# Helical minibinder against a bacterial PIN domain-containing protein

This site on a bacterial PIN domain-containing protein mixes nonpolar side chains, exposed loop backbone and charges of both signs. A binder had to cover the greasy parts while supplying partners for any polar groups it took out of water. All structures here were predicted, and each verdict on binding came from evaluating those models, with nothing measured.

Target sequence: MKLDEALTGVTALGFDTSPFIYFVERYPTYLALVREVVQRVDTGTVAGYSSVITLTEVLTQPKRTGAISLENEYRDLLLHSRNFALIPIGTAIAERAADLRARYNLRTPDALQIAAALSVGCEAFLTNDNGLKRVTELRVLVLDELE

Starting binder, 94 residues: QIFKSEEDRERFREYQQEKFKEFRAALDAQEDGDAADRAMANQAMAELRLLFFAIGEGGGMSLKEAERRAREIYEKYRNSPSAAARQIMEIPFN

Backbone model:
């Protein structure tokens, strides 16, 4: 499916962690696609959101290996990008995530990411985990299915 | 805090969902808008999404603070060159 078609009707897009990793670390398979998504956020065509879980997940390995330049690149992307925000996780998101886990048997980080996207009204959620397509509360977009 | 009970918070979730449907319809109705017009309207919607989050699932917010932040968003976008952004600011918010 073409990205334009997949994002039809989407004004707010939730992000899993992997699109950011593919973008920053330039994964050849996904780089062209995630660059296009990031460009749509940068121009304001769609607003982007993720949760603070993404921050933890992208910083862990750079902190472990002392890769300070990479660590700073992730911070700049997630904390200073236009039209993008990280959503804090409080008790209401945690309870929503528990409902999602009970319904769809999601892992806790996945449930928290989707619950955060729902909390700000995202119409779609970008991931590369095909198993998340079970969630029906929003349009789950799987990178392997996009072009 | 605006909400006294979980029932009131759930009513706000429904209100939020309906408002974003209205905001989206206002954006889609601007057929003559270019990409810059749509981007500016999306920026206005994004600020409203964060405000609604702060009121509801973000831990609650006093009525006074909610009114203050709503006014700041309104003042920021009331004279926007984007017709869609101006139209979104006209949708009732209470």
């Amino acid at each position: 499916m073409k990205l334009d078609e997949a994002l039809t009707g989407v004004t707010a897009l939730g992000f899993d962690t992997s699109p950011f990793i593919y973008f920053v670390e330039r994964y050849p398979t996904y780089l062209a696609l995630v660059r296009e998504v990031v460009q749509r956020v940068d121009t304001g065509t769609v607003a982007g959101y993720s949760s603070v879980i993404t921050l933890t997940e992208v910083l862990t390995q750079p902190k472990r290996t002392g890769a300070i330049s990479l660590e700073n690149e992730y911070r700049d992307l997630l904390l200073h990008s236009r039209n993008f925000a990280l959503i804090p996780i409080g008790t209401a998101i945690a309870e929503r995530a528990a409902d999602l886990r009970a319904r769809y048997n999601l892992r806790t980080p996945d449930a928290l990411q989707i619950a955060a996207a729902l909390s700000v009204g995202c119409e779609a959620f970008l991931t590369n985990d095909n198993g998340l397509k079970r969630v029906t509360e929003l349009r789950v977009l799987v990178l392997d299915e996009l072009e | 805090q605006i909400f006294k009970s979980e029932e009131d918070r759930e009513r706000f979730r429904e209100y939020q969902q309906e408002k974003f449907k209205e905001f989206r319809a206002a954006l889609d109705a601007q057929e003559d808008g270019d990409a810059a017009d749509r981007a500016m309207a999306n920026q206005a919607m994004a600020e409203l999404r964060l405000l609604f989050f702060a009121i509801g699932e973000g831990g609650g917010m006093s009525l006074k603070e909610a009114e203050r932040r709503a006014r700041e968003i309104y003042e920021k976008y009331r004279n926007s060159p984007s017709a869609a952004a101006r139209q979104i600011m006209e949708i009732p918010f209470n």

The binder laid its second helix across the site, with the first helix alongside. Each design was made from the best one so far, called the parent, and compared with it.

Design 1. Q43N and R49A changed the binder's second helix. Q43 had only grazed target N83. R49 had hydrogen-bonded to target T11 and the backbone of V120 and G121, rested against A12 and Y49, and formed a salt bridge with E123. The predicted call on this pair was much worse. The model could no longer place the binder reliably, and the parent was kept. Alanine can replace none of arginine's polar bonds, so R49A was the likelier cause, although the changes were not tested separately.

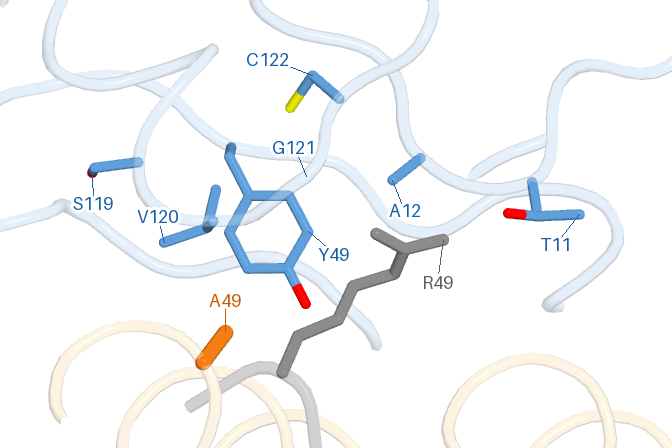
R49A near target T11, A12, Y49, V120 and G121, with the old side chain in gray, the new one in orange and target residues in blue. Here and below, any dashes link polar atoms that lie close in one sampled model; the description keeps to bonds found in a majority of the models.

Design 2. L50A shortened a binder leucine that had lain against Y49 and A85 on the target's strands. In this variant, predicted recognition of the target was far poorer than in the parent. No dependable bound arrangement emerged, and the change was dropped. A methyl group probably could not reach the nonpolar surface that leucine had covered.

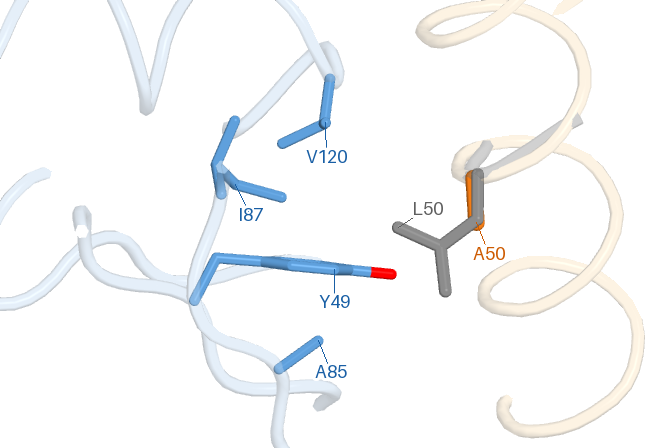
L50A laid onto the parent's pose, with target Y49, A85, I87 and V120.

Design 3. A46K replaced a second-helix alanine whose backbone had hydrogen-bonded to target Y49. With this change, recognition was expected to deteriorate sharply. The binder's position became uncertain, so the parent stayed. Lysine may have put a long, flexible, charged group against the strands, where no nearby acid could offset the cost of shedding water.

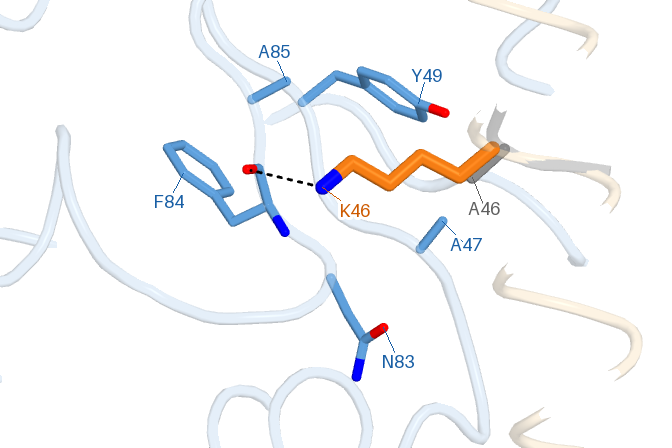
A46K beside target A47, Y49, N83, F84 and A85.

Design 4. Q43R altered the binder residue that brushed target N83, and F53H replaced a ring seated among target I87, P88, I93, S119 and V120. When both were made, predicted binding went down. The pair gave no trustworthy pose and was discarded. The smaller, more polar histidine plausibly suited that mostly hydrophobic patch poorly, but this design alone could not assign the blame.

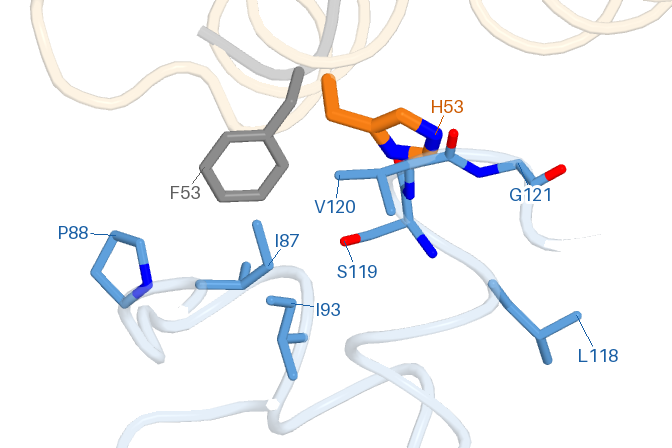
F53H laid onto the parent's pose, among target I87, P88, I93, S119 and V120.

Design 5. R24K changed a first-helix residue that had hydrogen-bonded to the backbone of target G9 and leaned on T11. M61I changed a binder loop residue with no lasting target contact. Carrying both, the binder was improved in predicted binding, and it became the parent. K24 kept the backbone bond and now lay against G9, while I61 stayed clear of the target. These small differences did not explain the gain or show which change produced it.

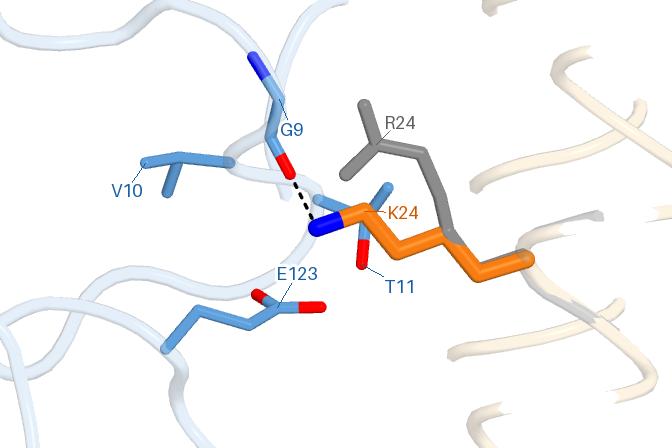
R24K near target G9, V10, T11 and E123.

Design 6. A54K and E57N changed the far end of the binder's second helix. A54 had made no regular contact, whereas E57 had rested on target A92 and S119 and formed a salt bridge with R96. The computed verdict was much worse, and neither change was retained. K54 found no partner, and N57 only skimmed A92. Removing an acid and adding a base near target R96 probably made the local charge unfavorable.

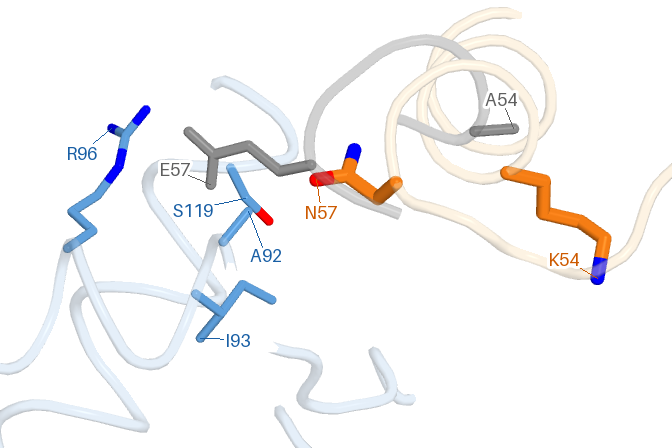
E57N and A54K, with target A92, I93, R96 and S119.

Design 7. A46H replaced the binder alanine that, in this parent, lightly touched target A47 and Y49. In the A46H variant, modelled recognition was improved over the parent, and the change was carried forward. H46 fitted against target A47, Y49, N83 and F84 and hydrogen-bonded to Y49. Elsewhere, binder K24 gained a salt bridge with target E123. A compact, largely neutral ring apparently filled space that alanine had left open and offered a polar bond, without the length and full charge of lysine.

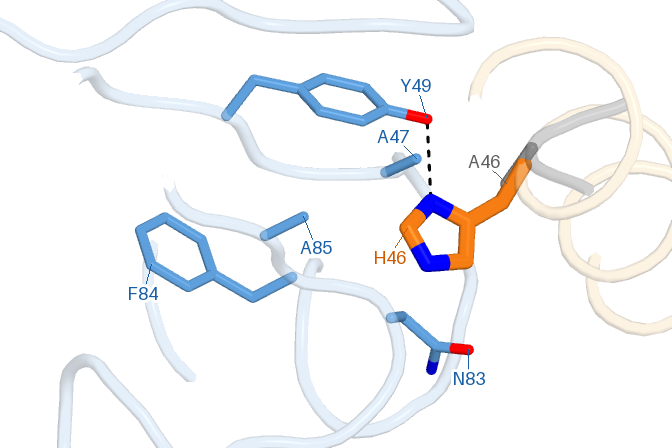
A46H beside target A47, Y49, N83, F84 and A85.

Design 8. E57N was made alone, replacing the binder glutamate that contacted target A92 and S119 and paired with R96. With this substitution, recognition was predicted to deteriorate, and the parent stood. N57 lost the salt bridge and made only faint contact with A92 and S119. The bridge from binder K24 to target E123 also disappeared. Binder E6 and R13 no longer sat near the like charges of target E95 and R96, but any relief was evidently too small. The result pointed to a need for negative charge at position 57.

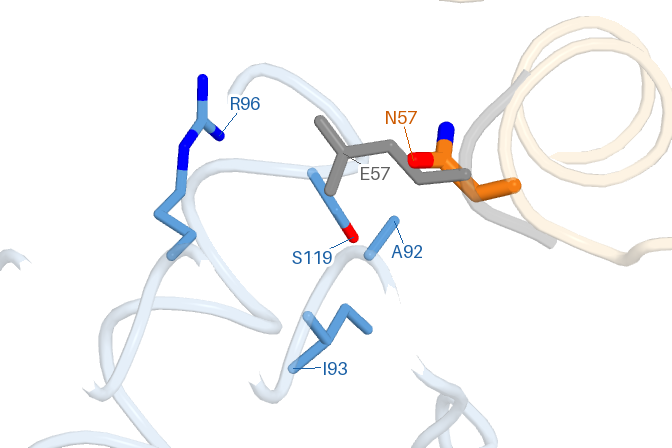
E57N with target A92, I93, R96 and S119.

Design 9. M40T and Q43R changed the early part of the second helix. Binder M40 had no persistent target contact, and Q43 had brushed target T43, G44 and N83. When both were made, predicted binding stayed about where it was, so the parent was kept. T40 remained out of contact. R43 hydrogen-bonded to the backbone of target T43 and lay against N83, but it also approached the positive R82, which may have cancelled the benefit. This tolerance of arginine, though in a later parent, made F53H the stronger suspect in design 4.

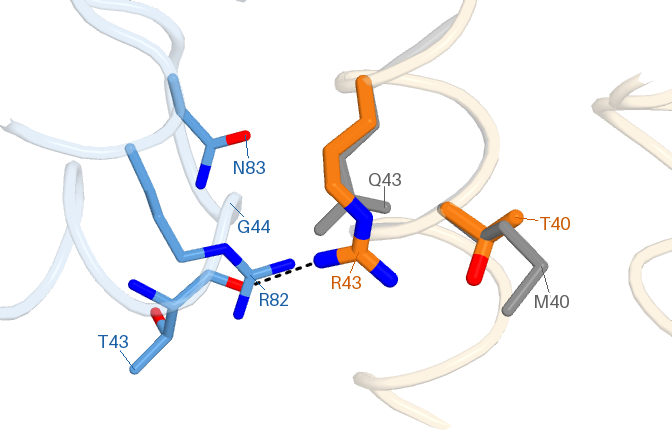
Q43R and M40T, with target T43, G44, R82 and N83.

Design 10. N42D replaced a binder amide that had hydrogen-bonded to the backbone of target G44 and T45. H46G removed the ring that contacted target A47, Y49, N83 and F84. Carrying these changes, the binder was severely impaired in predicted binding. It had no well-defined placement and was set aside. Either change could have been responsible: aspartate cannot donate hydrogen bonds to backbone carbonyls as asparagine can, and glycine both gives up the ring's contacts and tends to weaken a helix.

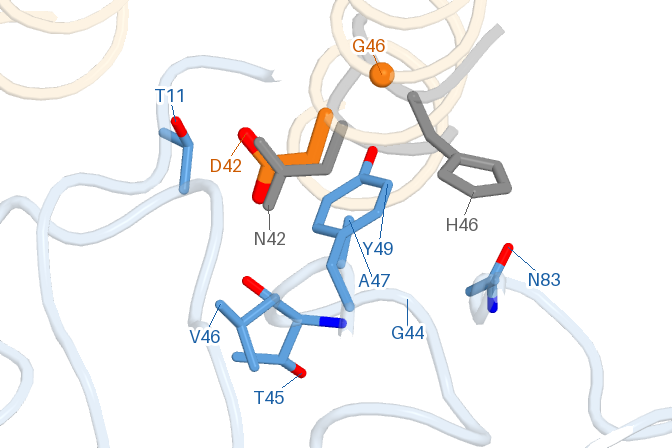
N42D and H46G laid onto the parent's pose, with target G44, T45, A47, Y49 and N83.

Design 11. E57N again replaced the binder's partner for target R96, this time with G58L at a neighboring position that had no stable contact. The prediction was much worse, and the pair was dropped. N57 just reached target A92, L58 grazed T91, and the bridge from binder K24 to target E123 was lost. The decline exceeded that of E57N alone in the same parent, suggesting an added cost from leucine, perhaps through disturbing the end of the helix.

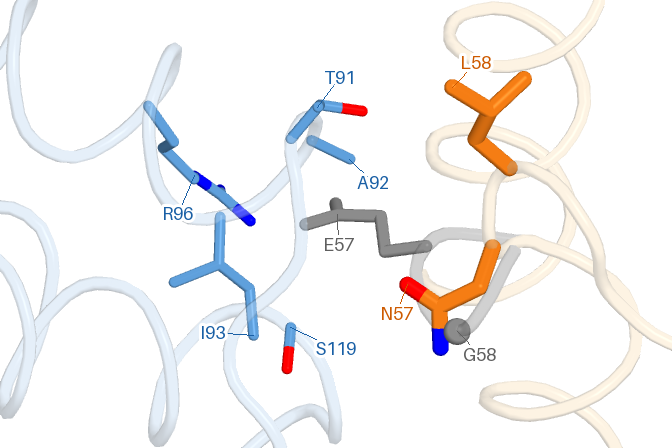
E57N and G58L near target T91, A92, R96 and S119.

Design 12. K24S shortened the binder lysine that had bonded to the backbone of target G9 and paired with E123. A39M enlarged a second-helix residue resting on target G44. In this variant, computed recognition was far poorer than in the parent, which was retained. S24 lost both polar bonds and only brushed target T11 and E123, while M39 lay against T43 and G44. Serine's short reach was a plausible cause, although methionine may also have been too bulky so close to the target loop.

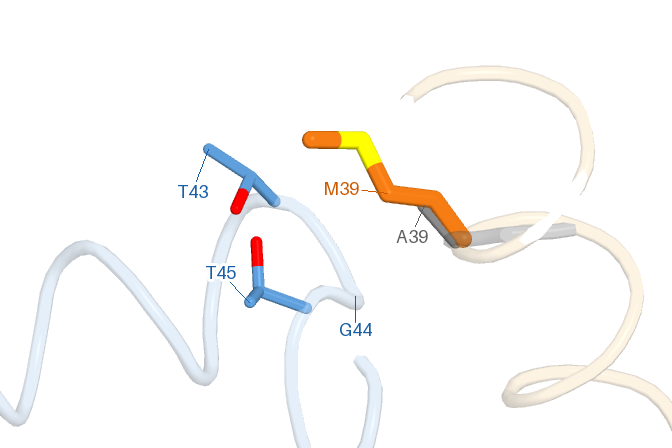
A39M beside target T43, G44 and T45.

Design 13. F53Y added a hydroxyl to the binder ring seated among target I87, P88, I93, S119 and V120. E57Q neutralized the glutamate paired with target R96. With both in place, recognition was expected to deteriorate greatly, and neither was kept. Y53 held the same neighbors and added a hydrogen bond to the backbone of P88. Q57 lost the salt bridge and merely skimmed target G90 and A92. That loss resembled the one seen with asparagine, but the tyrosine could also have contributed.

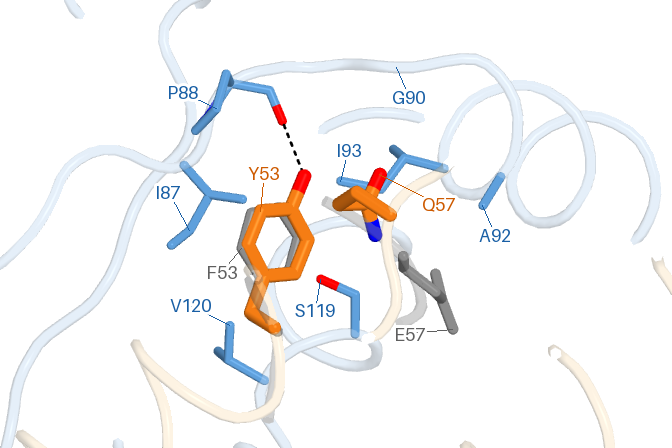
F53Y and E57Q with target I87, P88, G90, A92, I93, S119 and V120.

Design 14. M45A trimmed a binder methionine that had scarcely touched target T11. E57D shortened the acid that contacted target A92, S119 and R96. When both were made, predicted binding went up, and this design became the parent. A45 had no consistent contact, while D57 preserved the packing and the salt bridge. On the binder's first helix, F20 now met target V120 and G121, and L27 met T11. Binder Q16 lost its hydrogen bond to the backbone of target S119, and K24 lost its bridge to E123. The smaller side chains may have let the first helix settle differently, though neither change could be credited alone.

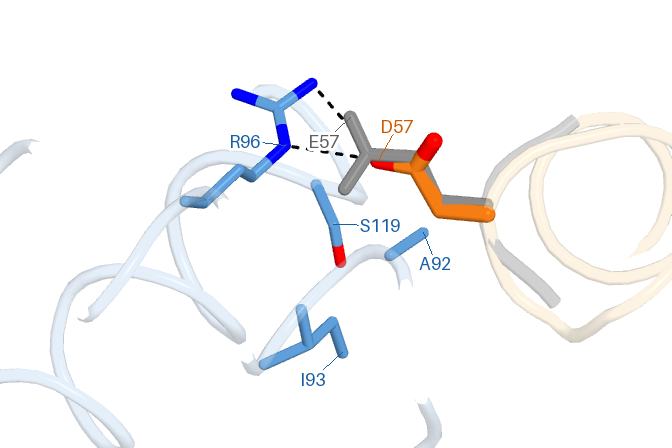
E57D with target A92, I93, R96 and S119.

Design 15. F53Y was made alone, at the binder phenylalanine surrounded by target I87, P88, I93, S119 and V120. Carrying it, the binder was greatly impaired in predicted binding, and phenylalanine stayed. Y53 again kept those contacts and hydrogen-bonded to the backbone of P88, so the contacts alone did not account for the decline. Burying the hydroxyl may have cost more than the new bond returned, consistent with the poor showing of the design containing histidine here.

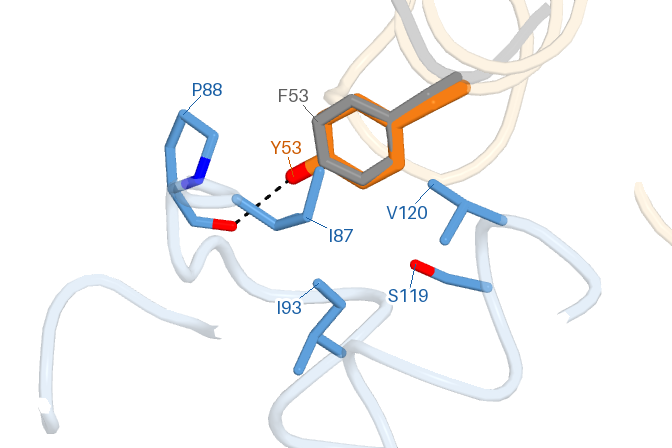
F53Y among target I87, P88, I93, S119 and V120.

Design 16. Q30N, in the binder's first helix, and D37Q, in its second, changed residues that had no sustained contact with the target. The computed call was worse, and the parent was kept. Neither new residue engaged the target, but binder R38 lost a hydrogen bond that it had made in the parent to the backbone of target T45. The effect was presumably indirect, perhaps a shift in how the two helices were held.

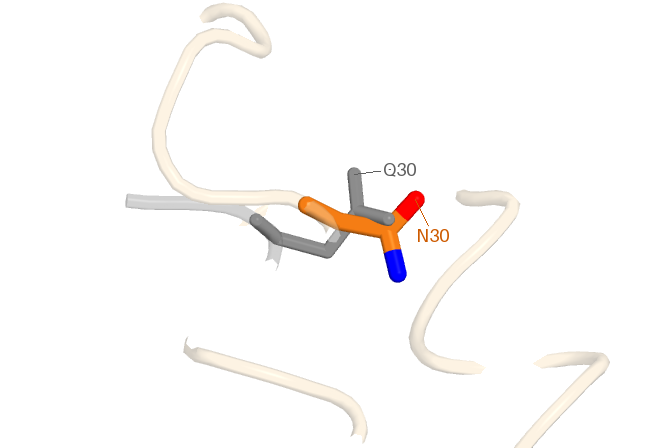
Q30N, with no target residue close enough to be drawn.

The best binder overall was design 14, which carried R24K, M45A, A46H, E57D and M61I. Its predicted binding was far better than that of the start, and its interface was modelled with confidence.

Final sequence: QIFKSEEDRERFREYQQEKFKEFKAALDAQEDGDAADRAMANQAAHELRLLFFAIGDGGGISLKEAERRAREIYEKYRNSPSAAARQIMEIPFN

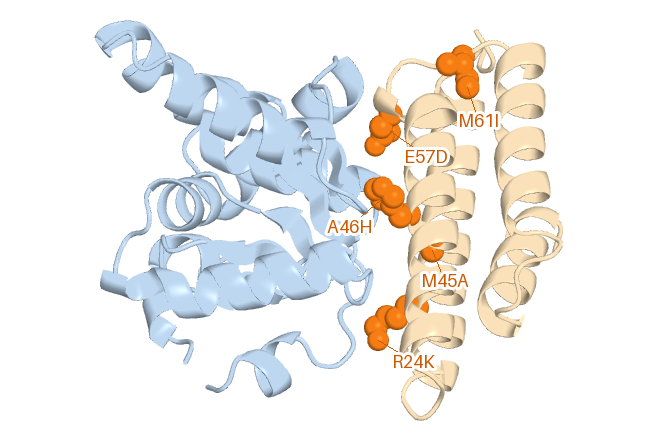
The whole final complex, with the target in pale blue, the binder in pale orange and side chains that differ from the start as orange spheres.

The predictions favored an interface carried by the binder's second helix. The clearest preferences, each tested alone, were histidine at 46 against target Y49 and its neighbors, leucine at 50 over target A85, phenylalanine at 53 in the patch around target I87, I93 and V120, and an acid at 57 facing target R96. The best design used aspartate there. Paired changes also supported keeping R49, for its network with target T11, V120, G121 and E123, and N42, for its bonds to loop backbone. On the first helix, the models favored a long basic side chain at 24 reaching target G9, while nonpolar F20 and L27 added packing in the best design.

The models argued against lysine at binder position 46, alanine at 50, a polar ring at 53 and a neutral amide at 57. Less certainly, they disfavored shortening 24 or 49, an acid at 42 and added bulk at 39 or 58. An extra hydrogen bond did not ensure better predicted binding, and even changes away from the interface could lower it.